# Designing a nanobody against the Ddi1 ubiquitin-like domain

The target is the ubiquitin-like domain of DNA damage-inducible protein 1 from Kluyveromyces lactis.

Target sequence: MNITVTYEHSDDVLGPFELSEDMSLIDLFALIDFKEESQIIFHNMKQLDTKNTNITLKEAGLQNHDMLLIKPKNPAS

Starting nanobody, numbered sequentially along the chain: QVQLQESGGGLVQAGGSLRLSCAASGRIDSSYTMGWFRQAPGTEREFVAAIILSSGSTYYADSVKGRFTISIDKAKNTVYLQMNSLKPEDTAVYYCAAWGRTSSSINIHYWGQGTQVTVSS

Predicted complex (target, then binder):
Amino acid sequence: MNITVTYEHSDDVLGPFELSEDMSLIDLFALIDFKEESQIIFHNMKQLDTKNTNITLKEAGLQNHDMLLIKPKNPAS
Amino acid sequence: QVQLQESGGGLVQAGGSLRLSCAASGRIDSSYTMGWFRQAPGTEREFVAAIILSSGSTYYADSVKGRFTISIDKAKNTVYLQMNSLKPEDTAVYYCAAWGRTSSSINIHYWGQGTQVTVSS
Repeated sequence: MNITVTYEHSDDVLGPFELSEDMSLIDLFALIDFKEESQIIFHNMKQLDTKNTNITLKEAGLQNHDMLLIKPKNPAS
Repeated sequence: QVQLQESGGGLVQAGGSLRLSCAASGRIDSSYTMGWFRQAPGTEREFVAAIILSSGSTYYADSVKGRFTISIDKAKNTVYLQMNSLKPEDTAVYYCAAWGRTSSSINIHYWGQGTQVTVSS
């Protein structure tokens, strides 16, 4: 499946990534450099559930041509 | 700042092999991932391969698995893409990229200028 990653603070797009649907969510997060402690990730305008990352991309509900959005949890103030 | 310089592109016959190099200038620490993307005329840029510098873990697009190998020489700050069993559909400009974060929450990407790979039938 092809996954594109966008970032709130950047016009640059990472991807598209041609990935196996059987890839684990934790491997995806390592590849795209997502850090749950400081960031939030959205799938289809909804916050992706990151409590269990040992599931596959397919089990997480990702589909071909999906776009993910990474945002900071709390903007620096 | 990180600057990336690709080399090793060229013209090769189908079934042939080529090795791309990406030399990084500036400071790359182990928190970065390095990899390769490619773009053929009239197409969107597509992912080829990546290596996570901290773990050595590698990832490949399904279209190149078993044919391409990414590796790192940390002493030279250089990432390699060994391309075997090349096909005409591998023809593209190949871009080296490095990505990581400037802070705990802000991501940054660096891109090379690209090197042309042409695979003739």

All structures and binding outcomes here are computed predictions, not measurements.

## Candidate 1

In which direction does R101S, in the binder's CDR3, push predicted binding? Nowhere; it stays about level with the starting design, which remains the running best.

Arg101 forms a salt bridge with target Asp33 but also sits near the positive target Lys35. Serine instead hydrogen-bonds to Asp33. Losing an attraction and a repulsion together may roughly balance out.

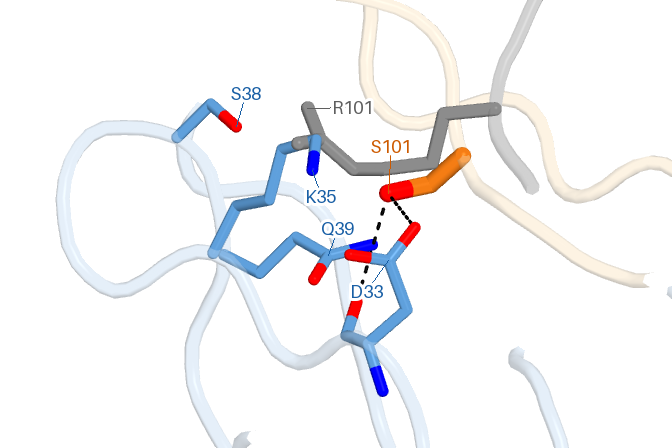
R101S beside target Asp33 and Lys35, with the old side chain gray, the new one orange and target residues blue. The close-ups each come from a single predicted structure, whose polar contacts are dashed; the text counts only contacts that most of the models share.

## Candidate 2

How does S105D, in CDR3, rate for modelled binding: helps, hurts or neutral? Roughly neutral, so it is not kept.

Ser105 rests against target Ser38 and Pro72, and its backbone hydrogen-bonds to target Gln39. Aspartate trades these contacts for a hydrogen bond to Ser38, which apparently compensates.

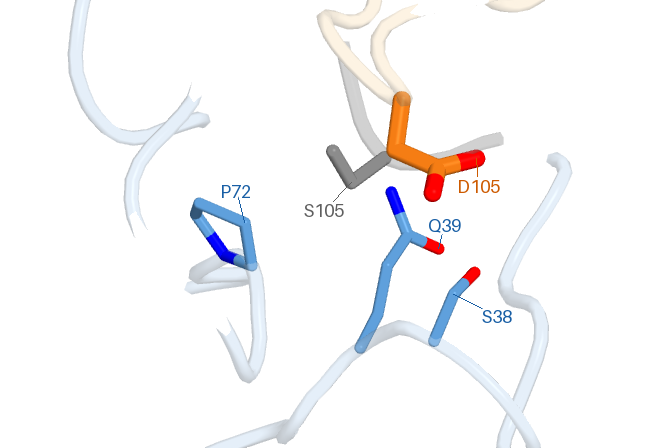
S105D with target Ser38, Gln39 and Pro72.

## Candidate 3

Is Y59H, in CDR2, a predicted gain, loss or wash? A gain, and it becomes the running best.

Tyr59 lies against target Met23, Asp27 and Leu31 and hydrogen-bonds to Asp27. Histidine keeps only the Leu31 contact. A smaller ring may sit more comfortably on this helix, though the contacts alone do not explain the improvement.

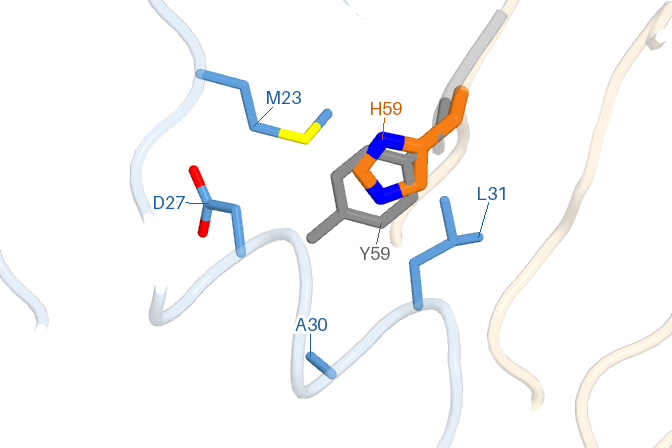
Y59H with target Met23, Asp27, Ala30 and Leu31.

## Candidate 4

Do G100S and I106F, both in CDR3, damage predicted binding? They do, severely, and the pair is discarded.

In the running best, Gly100 grazes target Asp33 and Ile106 leans on target Ala76. The candidate cannot be placed reliably on the target. Serine may restrict the loop, or phenylalanine may be too bulky, but their effects cannot be separated.

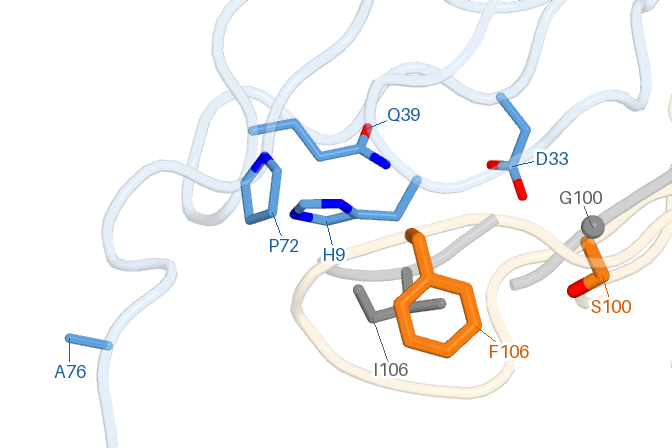
G100S and I106F with target His9, Asp33, Gln39, Pro72 and Ala76.

## Candidate 5

Is S105G a good or bad idea for binding? Bad; predicted binding drops, and Ser105 stays.

Glycine holds none of serine's contacts with target Ser38, Gln39 and Pro72. Its binder neighbors also let go: Ser104 of target Ser38, Ile106 of Ala76 and Asn107 of the Asp33 backbone. The serine may help hold this version of CDR3 in register.

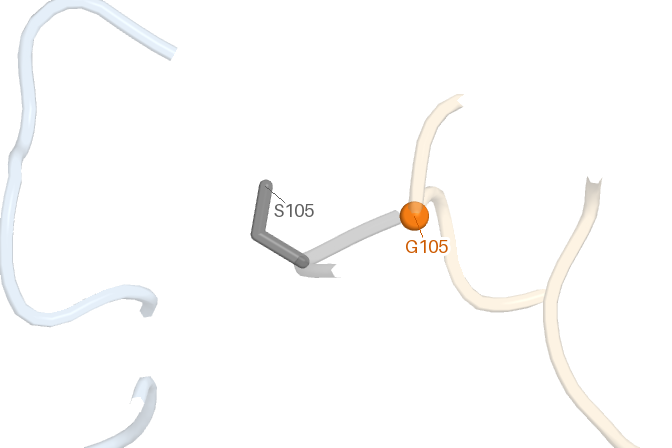
S105G, with the old binder laid onto the new pose.

## Candidate 6

Is S105R likely to strengthen binding? No, it is predicted to weaken it, and is dropped.

Arginine keeps contact with target Pro72 and reaches Pro75 and the Lys73 backbone, but gives up Ser38 and Gln39. Binder Ile106 also leaves target Ala76. Reaching toward the target's tail seems a poor substitute for the closer contacts.

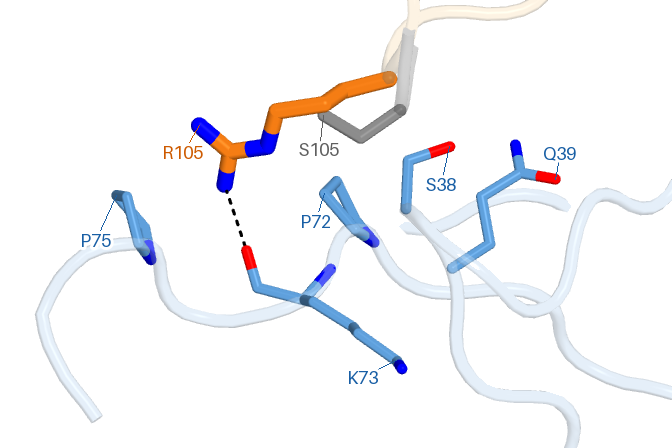
S105R with target Ser38, Gln39, Pro72, Lys73 and Pro75.

## Candidate 7

In which direction do T33W, in CDR1, and W99M, in CDR3, push predicted binding? Sharply downward, so neither is kept.

Binder Thr33 only brushes target Ala30 and Leu31, while Trp99 covers target Leu14 and Phe17 and hydrogen-bonds to the Leu31 backbone. No dependable pose emerges for the pair. Methionine lacks tryptophan's broad ring and hydrogen-bond donor, and Trp33 may crowd the helix; either could be responsible.

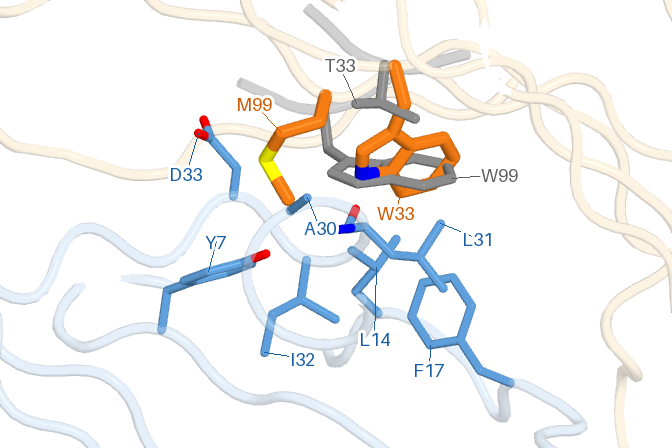
T33W and W99M laid onto the earlier pose, with target Leu14, Phe17, Ala30 and Leu31.

## Candidate 8

How do I52T, in CDR2, and S105A rate together: helpful, harmful or neutral? Very harmful to modelled binding, and the running best stands.

Ile52 makes a hydrophobic contact with target Ala30, and Ser105 holds target Ser38, Gln39 and Pro72. The candidate's position on the target is uncertain. Threonine offers less nonpolar surface and alanine lacks the hydroxyl, so two separate footholds may suffer.

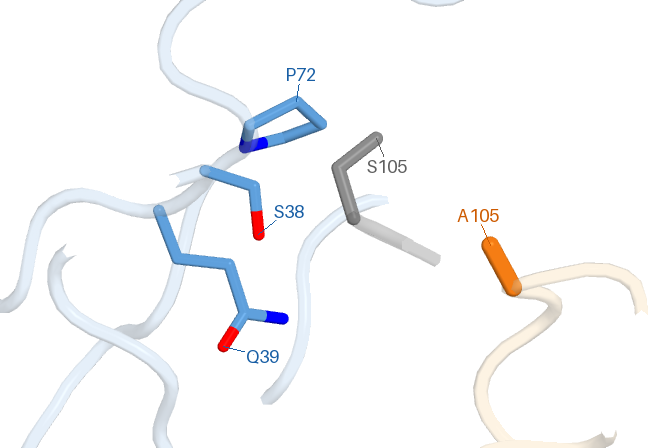
S105A laid onto the earlier pose, with target Ser38, Gln39 and Pro72.

## Candidate 9

Are S104A and S105T, in CDR3, a predicted gain, loss or wash? A wash, so both serines stay.

Position 104 hydrogen-bonds to target Ser38 through its backbone, which alanine does equally well. Threonine, also small and hydroxyl-bearing, reproduces the contacts of Ser105 with target Ser38, Gln39 and Pro72.

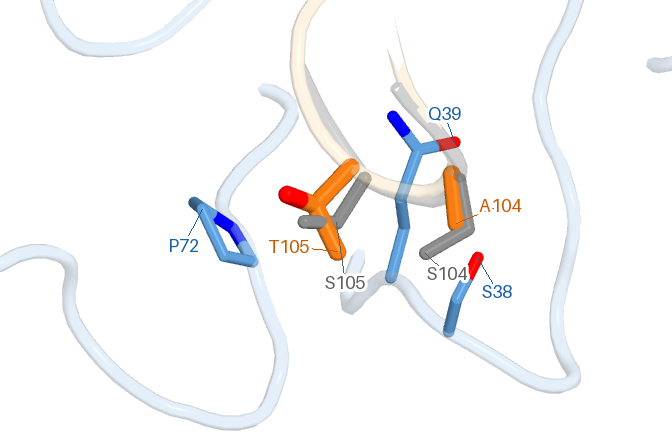
S104A and S105T with target Ser38, Gln39 and Pro72.

## Candidate 10

Does N107Q, in CDR3, damage predicted binding? It does, and it is not adopted.

Asn107 sits against target Tyr7 and hydrogen-bonds to target Gln39 and the Asp33 backbone. Glutamine carries the same amide one carbon farther out, and its pose is unreliable. The site may lack room for the extra length.

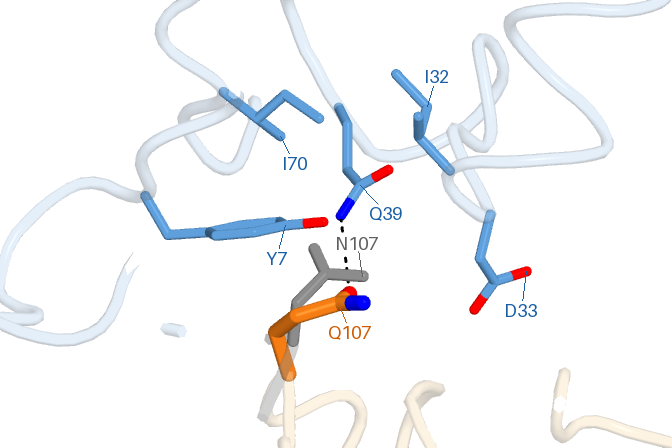
N107Q with target Tyr7, Ile32, Asp33 and Gln39.

## Candidate 11

Is H109L, in CDR3, a good or bad idea for binding? Good; predicted affinity rises, and Leu109 joins His59 in the running best.

His109 only skims target Tyr7, Ser10, Asp12, Val13 and Leu14. Leucine settles against all but Ser10, and binder Trp111 gains packing against Asp12. A nonpolar side chain probably suits this largely hydrophobic patch better than histidine's polar ring.

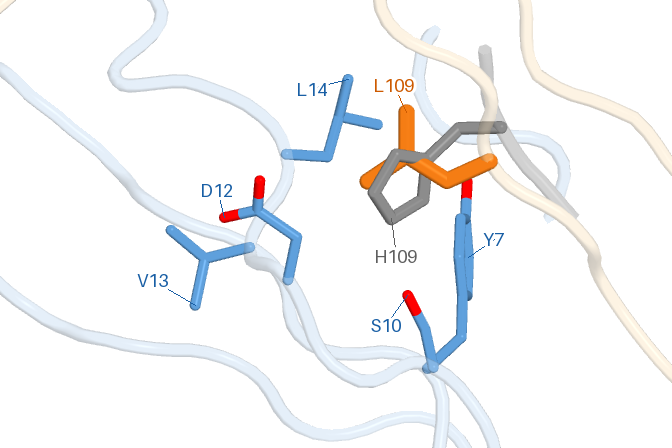
H109L with target Tyr7, Ser10, Asp12, Val13 and Leu14.

## Candidate 12

Is S31R, in CDR1, likely to strengthen binding? No, it is predicted to weaken it greatly, and is discarded.

Like binder Ser31, the arginine scarcely meets target Asp33. Binder Arg101, however, loses its salt bridge to Asp33 and turns to target Ser38 and Gln39. The added charge may disturb CDR3, but since R101S tolerates losing that bridge, the contacts do not fully explain so large a fall.

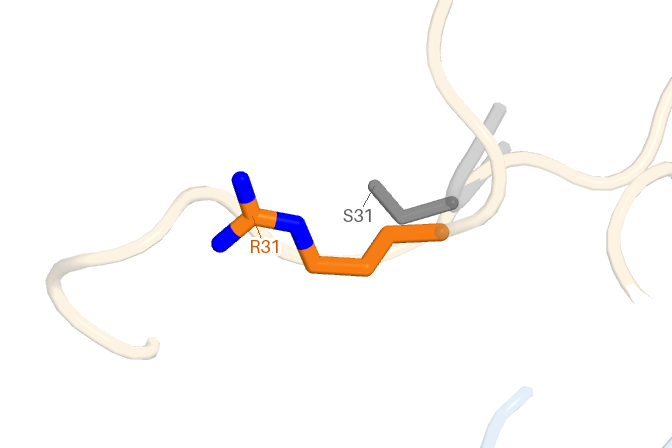
S31R, with no target residue close enough to be drawn.

## Candidate 13

In which direction do S105G and N107G together push predicted binding? Hardly anywhere, so the running best is unchanged.

Gly105 keeps the backbone hydrogen bond to target Gln39 but loses the packing on Ser38 and Pro72. Gly107 gives up asparagine's hydrogen bonds to target Asp33 and Gln39 and is only just in reach of Tyr7. A more flexible loop may settle well enough to offset these losses.

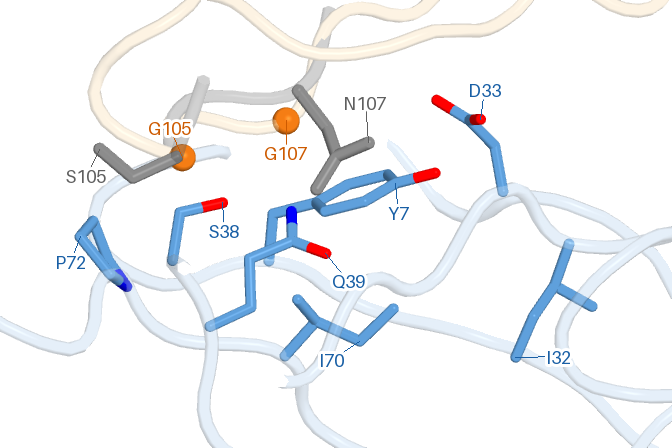
S105G and N107G with target Tyr7, Asp33, Ser38, Gln39 and Pro72.

## Candidate 14

How do R101S and L109I rate together: helpful, harmful or neutral? Harmful to modelled binding, so neither is carried forward.

Ser101 swaps the salt bridge for hydrogen bonds to target Asp33 and Lys35. Ile109 keeps target Tyr7 and Leu14 but loses Asp12 and Val13. Since R101S alone is neutral in the starting design, isoleucine's different branching is the likelier cause, though it is never tried alone.

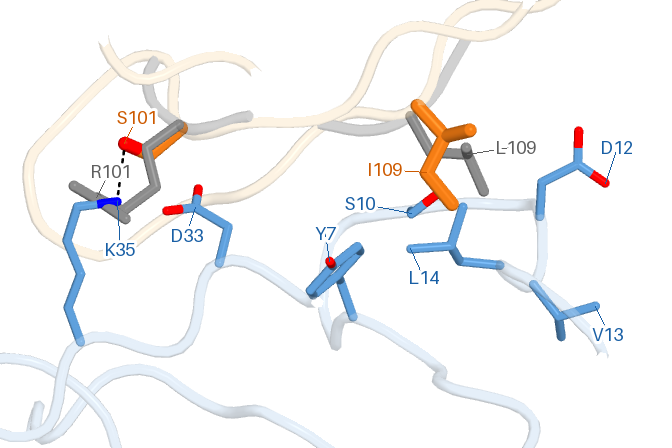
R101S and L109I with target Tyr7, Asp12, Val13, Leu14, Asp33 and Lys35.

## Candidate 15

With Leu109 now in place, is S105G a predicted gain, loss or wash? A loss, and Ser105 remains.

Glycine leaves target Ser38 and Pro72 and retains only a faint contact with Gln39. Binder Asn107 again loses its hydrogen bond to the target Asp33 backbone. Candidate 13 differs only by N107G and holds level, which suggests that the cost of Gly105 depends on position 107.

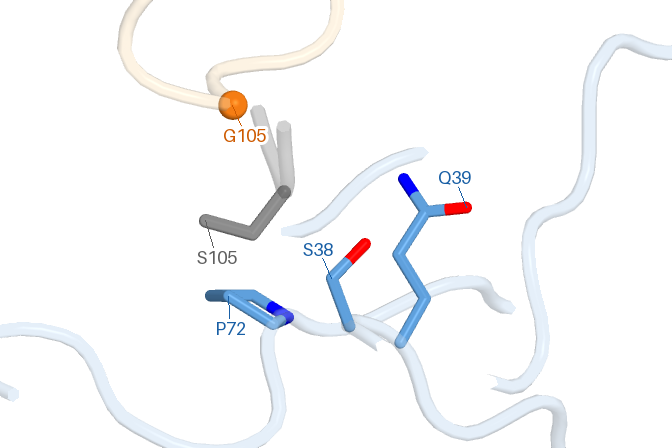
S105G with target Ser38, Gln39 and Pro72.

## Candidate 16

Do H59F and N107G together damage predicted binding? They don't; it improves, and both enter the running best.

His59 packs only against target Leu31, whereas phenylalanine spreads across Asp27, Ala30 and Leu31. Gly107 gives up the hydrogen bonds to target Asp33 and Gln39, while binder Arg101 gains contact with Gln39 and Ser105 gains a hydrogen bond to Ser38. Better coverage of the helix, a resettled CDR3 or both could explain the gain.

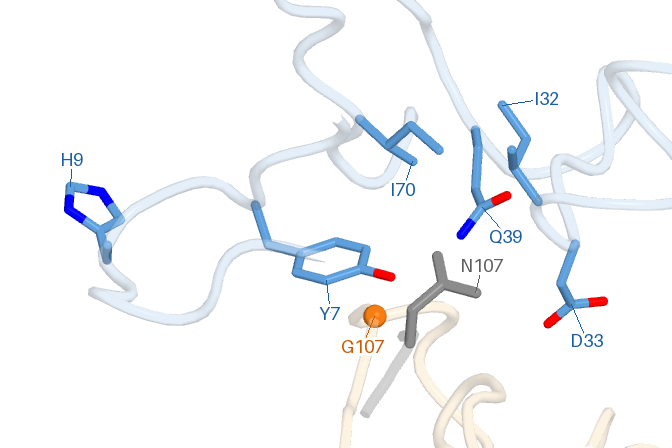
N107G with target Tyr7, Ile32, Asp33 and Gln39.

## What this target wants from a binder

The best design overall is candidate 16, which differs from the start by Y59F, N107G and H109L. It is predicted to bind far better than the starting design, and its interface is modelled with confidence.

Final sequence: QVQLQESGGGLVQAGGSLRLSCAASGRIDSSYTMGWFRQAPGTEREFVAAIILSSGSTFYADSVKGRFTISIDKAKNTVYLQMNSLKPEDTAVYYCAAWGRTSSSIGILYWGQGTQVTVSS

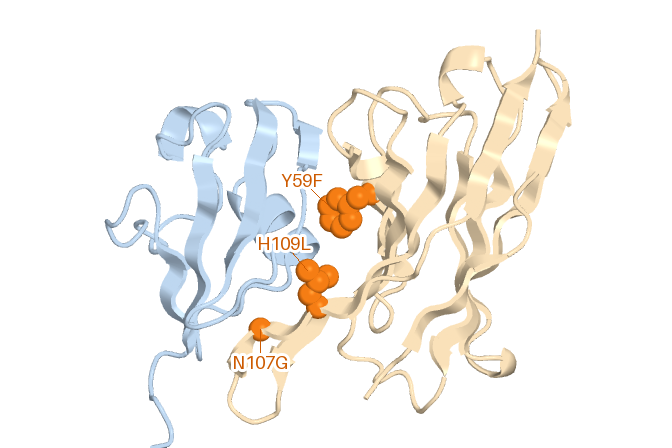
The final complex, with the target pale blue, the binder pale orange and side chains that differ from the start as orange spheres.

The predictions favor a hydrophobic center. Binder Phe37, Phe47 and Trp99 cover the target surface around Leu14 and Phe17, while Arg45 and Phe47 hydrogen-bond to the target backbone at Gly15 and Pro16. Of these, only Trp99 is ever replaced, and then as part of a pair, so their importance is inferred mainly from the structure.

On one flank, the models favor leucine at binder position 109, against target Asp12, Val13 and Leu14. On the other, Ile52 and a ring at 59 meet the target helix around Ala30 and Leu31. Histidine at 59 is predicted to beat tyrosine, and phenylalanine does better still when paired with Gly107.

At the polar edge, the predictions favor a compact polar side chain at binder position 105, facing target Ser38 and Gln39; serine, threonine and aspartate all appear acceptable. Position 107 appears to need asparagine's size or less. Arg101 pairs with target Asp33, though serine can stand in for it in the starting design.

The predictions argue against arginine at binder positions 31 and 105, glutamine at 107, and glycine at 105 while Asn107 remains. They also disfavor G100S with I106F, T33W with W99M, I52T with S105A, and R101S with L109I, although the blame within each pair is unresolved.